Designing a minibinder for a PRTase-CE domain-containing protein from Neisseria shayeganii

Target sequence: MSGKRIFQKNSSLSEWKYQLKNGGFNSILRFSPITTNNSQGESGSTVYRSLSPIIATNEYSLKNEDVEIIILIDDILGSGKQFLNEFAPNFFLKEKLNDKLVIYSPIVAYSKGIEAVNKQYPNLHILPIEIVSEKSNLFFGDPQAKFRNDQINTLQVAKNFFQSMQQNYGSEKSDYWFGYENACLPIVFEWGCPNQAPHILWMKNSPSHSNWKQLFFRRA

Starting binder: MRVLAVSITRETFKEQLGFTDEQAERAMRLVERIKEENGRPLSLEDHLLILVKAAVTLWEDRRDER

Here is the predicted structure of the unmutated complex.
């Protein structure tokens, strides 16, 4: 029985989980991690490997051009530049979108990255677990999300304090003090910190700050 | 810093996957069944199950429109 017929209305959730775990959809779909020349097998592959308890990763690896559905797995879609400039051209995404259903499913997606990718690939479906926007920036957006019930501190006071810390701790005077492109997202994965997070979360010690202890490893 | 809980709405399916109103309603019924069966918020496994079901639904609809 092909995976096509298992999707009828009356299939139980237990049956869907069983088929997903045991490769029951392998005739029509594949999963592929997002990889780049600089980080092949790193963050996207780590997310994909972490799915092995719930999917048959060996049965779903993309090796066959005849499948109908491709699901792209990633940890975070940031600005979209790495996806657009490296992955999509090397994957031949434009050609695949002509006759296949392609869904891009990062765990977290920055709304500006979704917009950038959809502008160039309007037929790509992007289904993240969570969408974040400028409201998730540590020092921008809704004060009620960040300083609710605080009678003394404001968002601007916190931002000014954090900015002043760069002189004391920002050893490289990095453009990343507020995260890549100032996204300043409070996101850390178990396998590494994305560069959209403020630099203090993933920066290493330096000659000028030799006592600094790195908080989280940088995502590859 | 924290991992955010999975959040899927009718607008998720319509805006991100291009579902029709009928498709989005069917997808949301699946989401609600998962929540009721589990008695908890959506997990990563639940999201992946929903993603696979949505993908197959889109593929079936493309095929049936011919």
């Amino acid at each position: 029985m092909s995976g096509k017929r298992i999707f009828q209305k009356n299939s139980s959730l237990s049956e869907w989980k069983y088929q997903l775990k045991n490769g029951g959809f392998n005739s029509i779909l594949r999963f592929s991690p997002i990889t780049t020349n600089n980080s092949q097998g790193e963050s996207g592959s780590t997310v994909y490997r972490s799915l092995s308890p719930i999917i048959a990763t060996n049965e779903y690896s993309l090796k066959n051009e005849d499948v109908e559905i491709i699901i792209l797995i990633d940890d975070i879609l940031g600005s979209g530049k790495q996806f657009l400039n490296e992955f999509a051209p090397n994957f031949f995404l434009k050609e695949k979108l002509n006759d296949k259903l392609v869904i891009y499913s990062p765990i977290v997606a920055y709304s500006k990255g979704i917009e950038a990718v959809n502008k160039q690939y309007p037929n790509l479906h992007i289904l993240p677990i969570e969408i974040v926007s400028e409201k998730s920036n540590l020092f921008f957006g809704d004060p009620q999300a960040k300083f609710r019930n605080d009678q003394i501190n404001t968002l601007q006071v916190a931002k000014n304090f954090f900015q002043s810390m760069q002189q004391n701790y920002g050893s490289e005077k990095s453009d990343y003090w507020f995260g890549y492109e100032n996204a300043c997202l409070p996101i850390v994965f178990e396998w590494g910190c994305p560069n959209q997070a403020p630099h203090i979360l993933w920066m290493k010690n330096s000659p000028s700050h030799s006592n600094w202890k790195q908080l989280f490893f940088r995502r590859a | 810093m924290r991992v955010l809980a999975v959040s899927i709405t009718r607008e998720t399916f319509k805006e991100q996957l291009g579902f029709t109103d009928e498709q989005a309603e069917r997808a949301m019924r699946l989401v609600e069944r998962i929540k009721e069966e589990n008695g908890r918020p959506l997990s990563l496994e639940d999201h992946l199950l929903i993603l696979v079901k949505a993908a197959v639904t889109l593929w079936e609809d493309r095929r049936d429109e011919r």

Every structure and outcome here is computed, and none rests on a binding measurement.

Trial 1. Q: How would Ala5Val/Leu17Val/Leu51Lys change the interaction with the target? A: It is predicted to change little, so the starting design remains the current lead. In the binder's third helix, Leu51 packs against target Ile71, Ile103 and Leu127. Lysine keeps Leu127 and hydrogen-bonds to the target backbone at Pro128 and Ile129 as the binder shifts, perhaps offsetting the lost packing. The shorter Val17 gives up target His125, and Val5 only grazes the target.

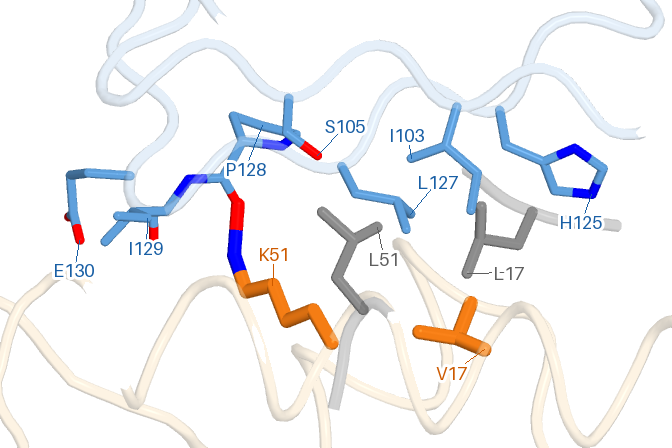
Leu51Lys and Leu17Val near target Ile103, His125, Leu127 and Ile129, with old side chains gray, new ones orange and target residues blue. Dashes in these pictures mark polar contacts in a single prediction; the text follows the consensus of the predictions, so the two can differ.

Trial 2. Q: Tighter or looser binding after Glu37Asn/Leu44Lys? A: Looser, by prediction, and the mutations are dropped. No reliable bound arrangement emerges. Binder Glu37 only brushes target Leu13, whereas Leu44, in the third helix, rests against target Leu51. Placing a charge on that nonpolar patch is the likelier problem.

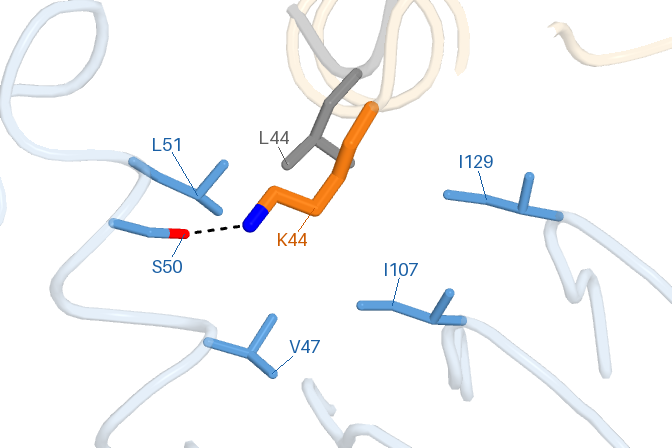
Leu44Lys near target Val47, Ser50 and Leu51.

Trial 3. Q: Is Gln16Glu/Leu49Arg/Ala55Lys favourable or unfavourable for binding? A: Unfavourable in the model, which cannot place the binder with confidence, so the current lead stays. Binder Leu49 lies against target Trp16 and Lys17, Ala55 against target Ile69, and Gln16 makes only glancing contacts. Arginine might repel target Lys17, and lysine might fit poorly beside the isoleucine, but the effects cannot be separated.

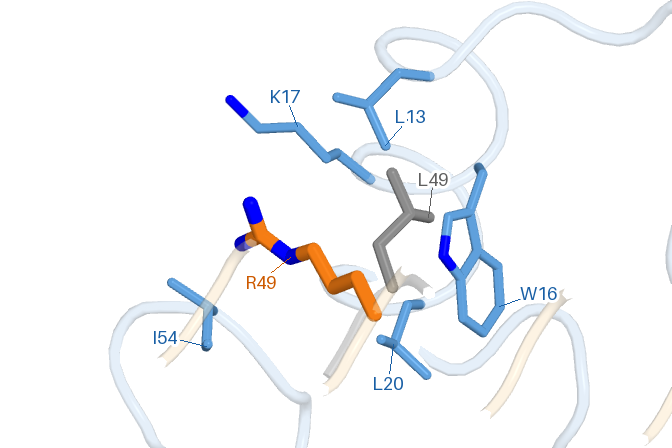
Leu49Arg near target Leu13, Trp16 and Lys17.

Trial 4. Q: Does Arg33Glu/Leu49Ala/Lys53Met hurt binding? A: No, it is predicted to help, and this becomes the current lead. Binder Ala49 keeps leucine's contacts with target Trp16 and Lys17 and adds Leu13. Met53 keeps target Trp16 and adds Phe7. Glu33 makes no stable contact, but replaces a positive charge near target Lys9. Small or uncharged side chains may let the third helix settle against this helical face, though no single mutation can take the credit.

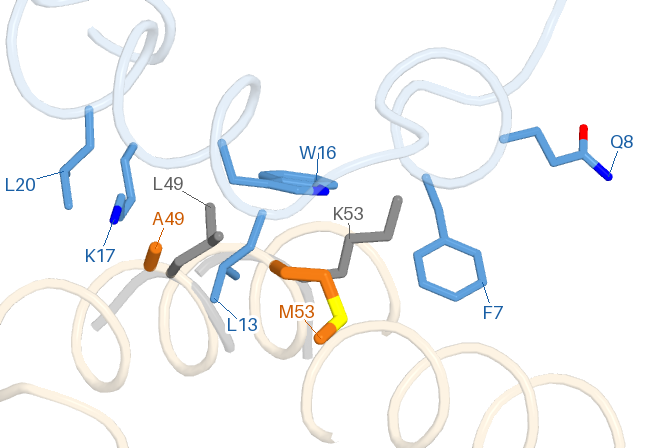
Leu49Ala and Lys53Met near target Phe7, Leu13, Trp16 and Lys17.

Trial 5. Q: What would Leu48Tyr/Leu58Asp/Trp59Phe/Arg62Tyr do to the interaction? A: Probably little, according to the prediction, and the current lead is unchanged. As the binder shifts, Tyr48 trades target Ile54 for Phe31, Ile73 and a hydrogen bond to the Ser105 backbone. Phe59 keeps tryptophan's packing on target Ile28, Glu68 and Ile69, without its hydrogen bond. Asp58 and Tyr62 largely let go of target Leu101. Gains and losses may cancel.

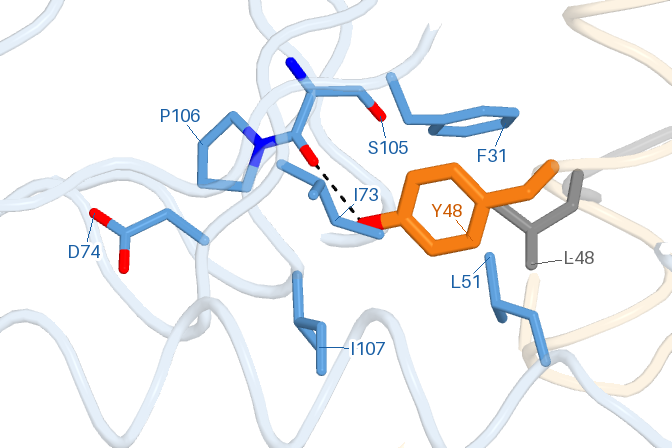
Leu48Tyr near target Phe31, Leu51, Ile73 and Ser105.

Trial 6. Q: Is binding tighter or looser with His47Tyr? A: Tighter, as modelled, and the mutation joins the current lead. Histidine at this third-helix position packs against target Ile129. Tyrosine keeps that contact, adds Ile107 and hydrogen-bonds to the backbone of Ser105, in a target strand. Its longer ring and hydroxyl seem well matched to a nonpolar pocket with an available backbone partner.

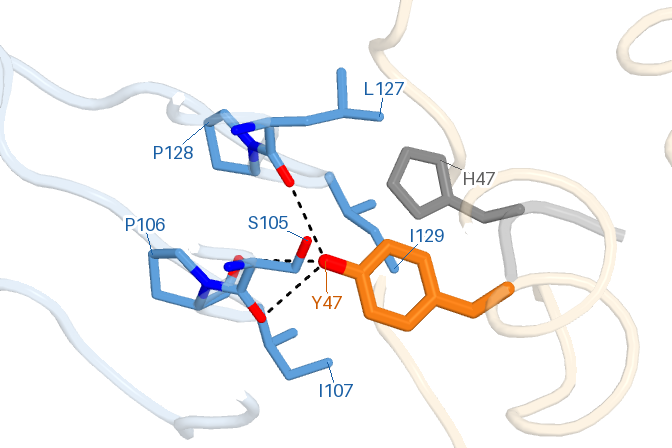
His47Tyr near target Ser105, Ile107 and Ile129.

Trial 7. Q: Is Trp59Val favourable or unfavourable? A: Strongly unfavourable in the prediction, so tryptophan stays. Late in the binder's third helix, Trp59 covers target Ile28, Glu68 and Ile69 and hydrogen-bonds to Glu68. Valine reaches target Leu101 but loses Ile28 and the hydrogen bond, and the binder shifts. Since phenylalanine is tolerated in trial 5, a broad ring probably matters more than that bond.

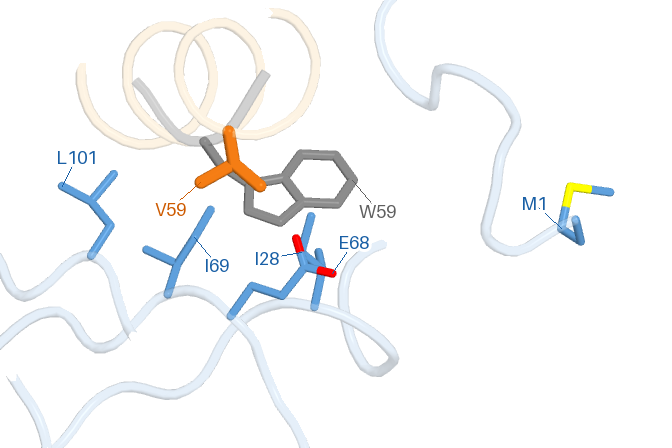
Trp59Val near target Ile28, Glu68, Ile69 and Leu101.

Trial 8. Q: Does binding suffer with Val56Leu? A: Yes, predicted binding suffers, and valine is kept. Both side chains touch target Ile6, Trp16 and Phe25, so the local contacts do not explain the result. Farther away, binder Ser7 and Gln16 lose hydrogen bonds to the target backbone, hinting that the extra bulk disturbs the overall fit.

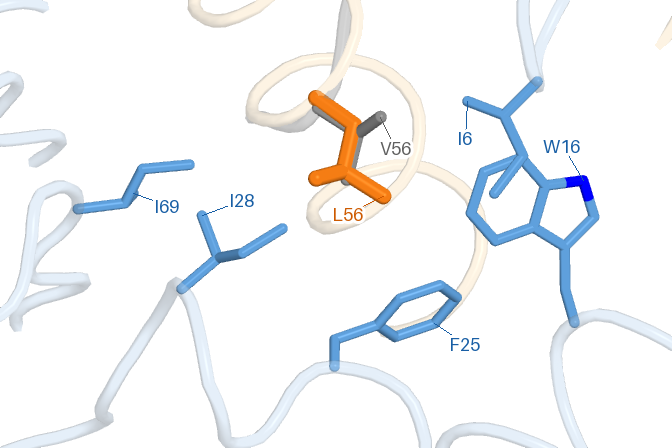
Val56Leu near target Ile6, Trp16 and Phe25.

Trial 9. Q: How would Ser7Thr/Gln16Val/Gln23Glu affect the interaction? A: It is expected to weaken it greatly, and the current lead stands. Binder Ser7, in the opening loop, hydrogen-bonds to target Glu130 and the Ile129 backbone, while threonine holds neither. In the first helix, Val16 packs against target Ile126 but loses glutamine's hydrogen bonds there and at His125. Glu23 leaves target Phe7. Losing these polar attachments plausibly loosens the binder.

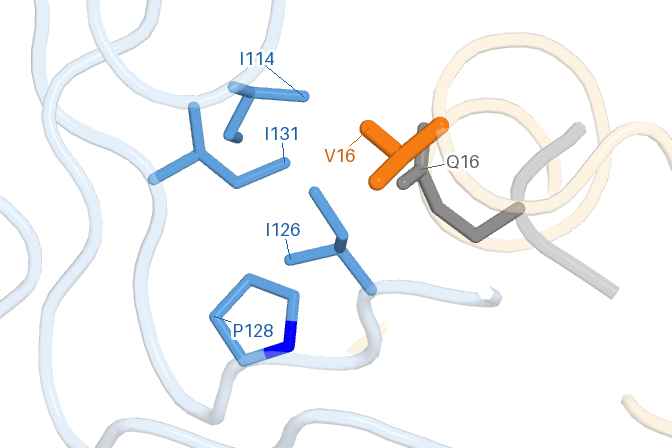
Gln16Val near target Ile114, Ile126 and Pro128.

Trial 10. Q: Tighter or looser after Arg2Tyr/Gln23Glu/Val52Ala/Asp61Ser? A: Much looser, the model suggests, so none is kept. Binder Val52 sits among target Trp16, Phe25 and Leu29, and alanine reaches only Trp16, probably leaving a hydrophobic hollow underfilled. The other mutations remove a hydrogen bond to target Glu190, packing on Phe7 and a salt bridge to Arg5, so the blame may be shared.

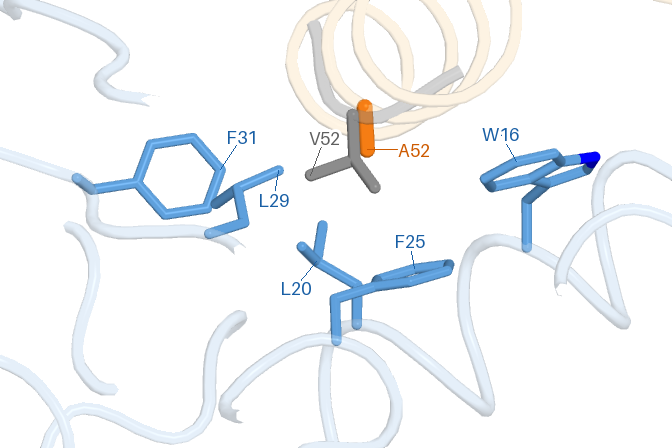
Val52Ala near target Trp16, Phe25 and Leu29.

Trial 11. Q: Is Leu51Lys/Ala55Leu favourable or unfavourable for binding? A: Highly unfavourable by prediction, leaving the current lead in place. Binder Lys51 swaps packing on target Ile71, Ser105 and Leu127 for hydrogen bonds to the last two. Leu55 keeps target Ile71 but trades Ile69 for Ile103. Lys51 is tolerated in trial 1, which points toward crowding at position 55, although the surrounding sequence differs.

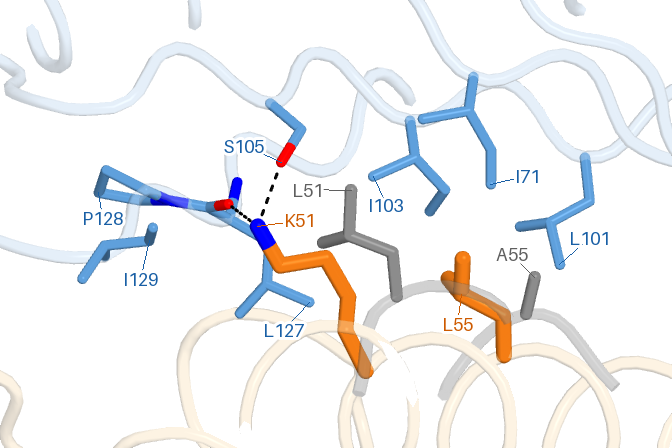
Ala55Leu and Leu51Lys near target Ile71, Ile103, Ser105 and Leu127.

Trial 12. Q: Does Glu33Thr/Arg62Leu/Arg63Tyr harm binding? A: Yes, predicted binding suffers badly, and the set is discarded. In the current lead, second-helix Glu33 now touches target Ser12 and Leu13 and hydrogen-bonds to the Leu13 backbone, while Arg62 rests on target Leu101. None of the new side chains holds a stable contact. Trial 5 loses the Arg62 contact with little net effect, so position 33 may matter more.

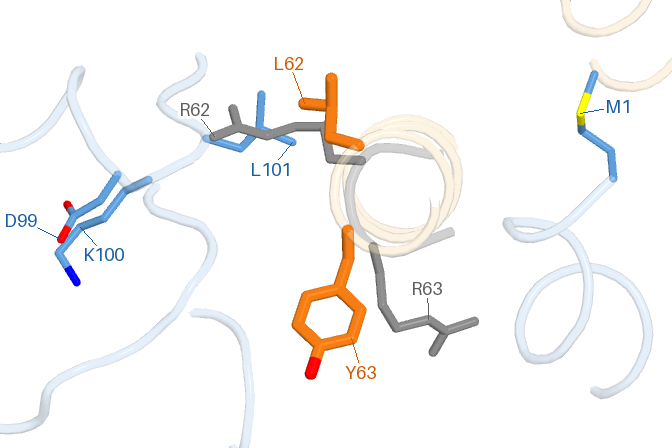
Arg62Leu and Arg63Tyr near target Asp99, Lys100 and Leu101.

Trial 13. Q: How would Tyr47Leu/Met53Lys/Ala55Phe change the interaction? A: The prediction is a severe weakening, with no dependable bound structure, so the current lead holds. Binder Leu47 lacks the hydroxyl to bond with target Ser105, Lys53 returns a charge beside target Trp16, and Phe55 brings a large ring where alanine meets target Ile69 and Ile71. Any of these could contribute.

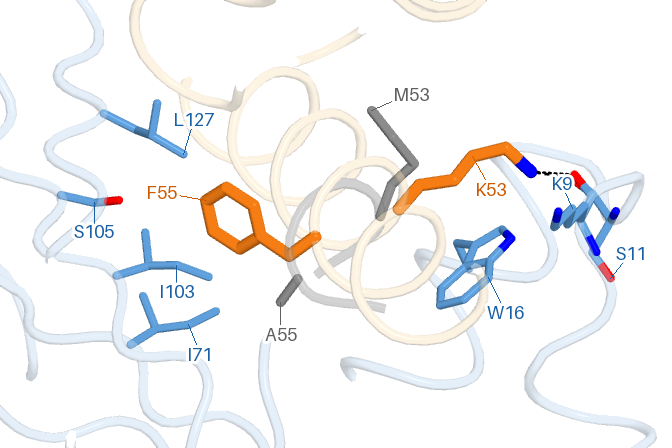
Ala55Phe and Met53Lys near target Trp16, Ile71 and Ile103.

Trial 14. Q: Tighter or looser binding with Val3Phe/Ser7Gly/Leu42Met/Asp64Glu? A: Tighter, as computed, and all four enter the current lead. Binder Gly7 uses its backbone to bond with target Ile129 and Glu130, and neighbouring Ile8 gains a backbone bond to Ile129. Phe3 keeps valine's contact with target Ile107, Met42 eases off Ile129, and Glu64 loses the salt bridge to target Arg5. Glycine may let the loop lie closer than branched threonine does, though neither is tested alone.

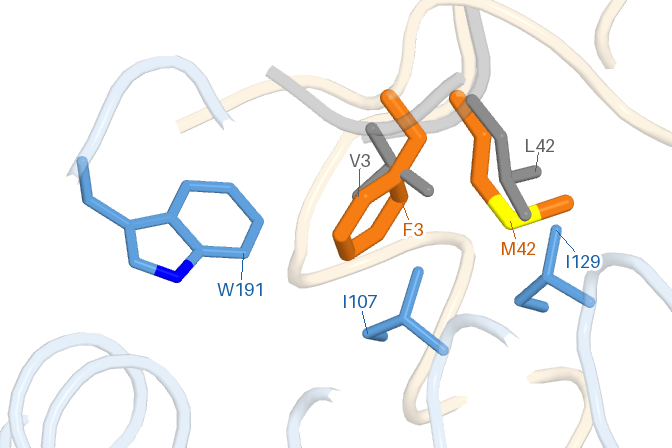
Val3Phe and Leu42Met near target Ile107, Ile129 and Trp191.

Trial 15. Q: Is Leu48Met/Leu58Pro favourable or unfavourable? A: Very unfavourable in the model, and both leucines stay. Binder Met48 keeps target Phe31 and Ile54 but loses Leu20 and Leu51. Pro58 loses target His125 and scarcely reaches Leu101. Aspartate sheds the same packing in trial 5 without a net penalty, so proline's tendency to break helices is a plausible cause.

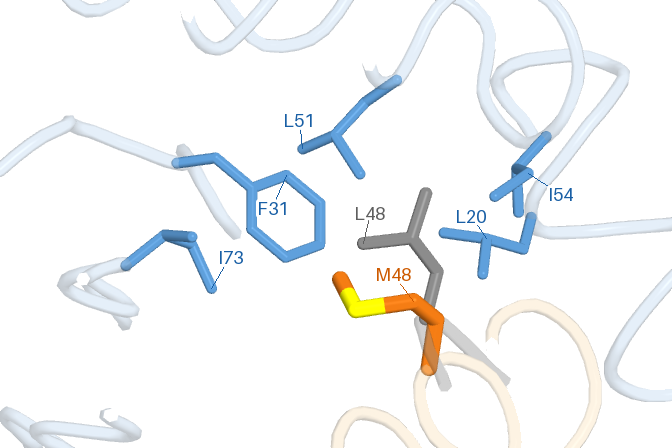
Leu48Met near target Leu20, Phe31, Leu51 and Ile54.

Trial 16. Q: Does Leu4Asp/Ala55Gly hurt binding? A: No, it is expected to help, and the pair is carried forward. Binder Asp4 just grazes target Ile129, where leucine has no stable contact. Gly55 gives up alanine's packing on target Ile69 and Ile71, yet binder Leu48 gains target Ile55 and Ala49 gains Trp16. Removing bulk may seat the helix more closely, consistent with the poorer results for every set enlarging position 55, though Asp4 may also contribute.

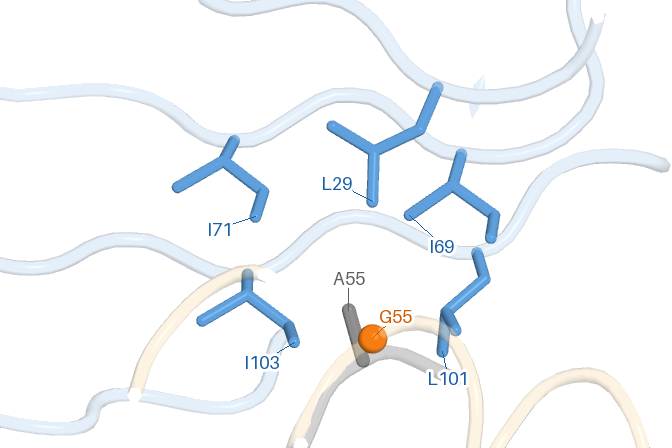
Ala55Gly near target Ile69, Ile71, Leu101 and Ile103.

The design from trial 16 is the best overall, with a confidently modelled interface and far better predicted binding than the start. It carries Val3Phe/Leu4Asp/Ser7Gly/Arg33Glu/Leu42Met/His47Tyr/Leu49Ala/Lys53Met/Ala55Gly/Asp64Glu.

Final binder: MRFDAVGITRETFKEQLGFTDEQAERAMRLVEEIKEENGRPMSLEDYLAILVMAGVTLWEDRREER

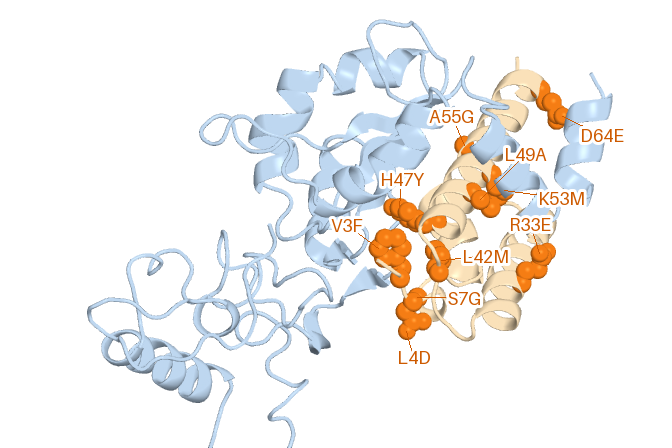
The final complex, with the target pale blue, the binder pale orange and side chains that differ from the start as orange spheres.

The predictions favour a binder whose third helix lays closely fitting hydrophobic side chains along the target. Single mutations give the clearest evidence: tyrosine at binder position 47 to reach target Ser105 and Ile107, a large aromatic at 59 over target Ile28 and Ile69, and valine rather than leucine at 56. Combined mutations suggest keeping Leu44, Leu48 and Val52 for packing, with small residues at 49 and 55 and methionine at 53 beside target Trp16.

Around this core, the models favour glycine at binder position 7 for a loop lying along target Ile129, and Gln16 and Glu33 for hydrogen bonds to the target backbone. In the final model, binder Glu45, Asp46 and Glu64 also pair with target Lys21, Lys17 and Arg5. The predictions argue against bulk at binder position 55, shrinking 52 or 59, proline within the third helix, and positive charges at 44, 49 or 53.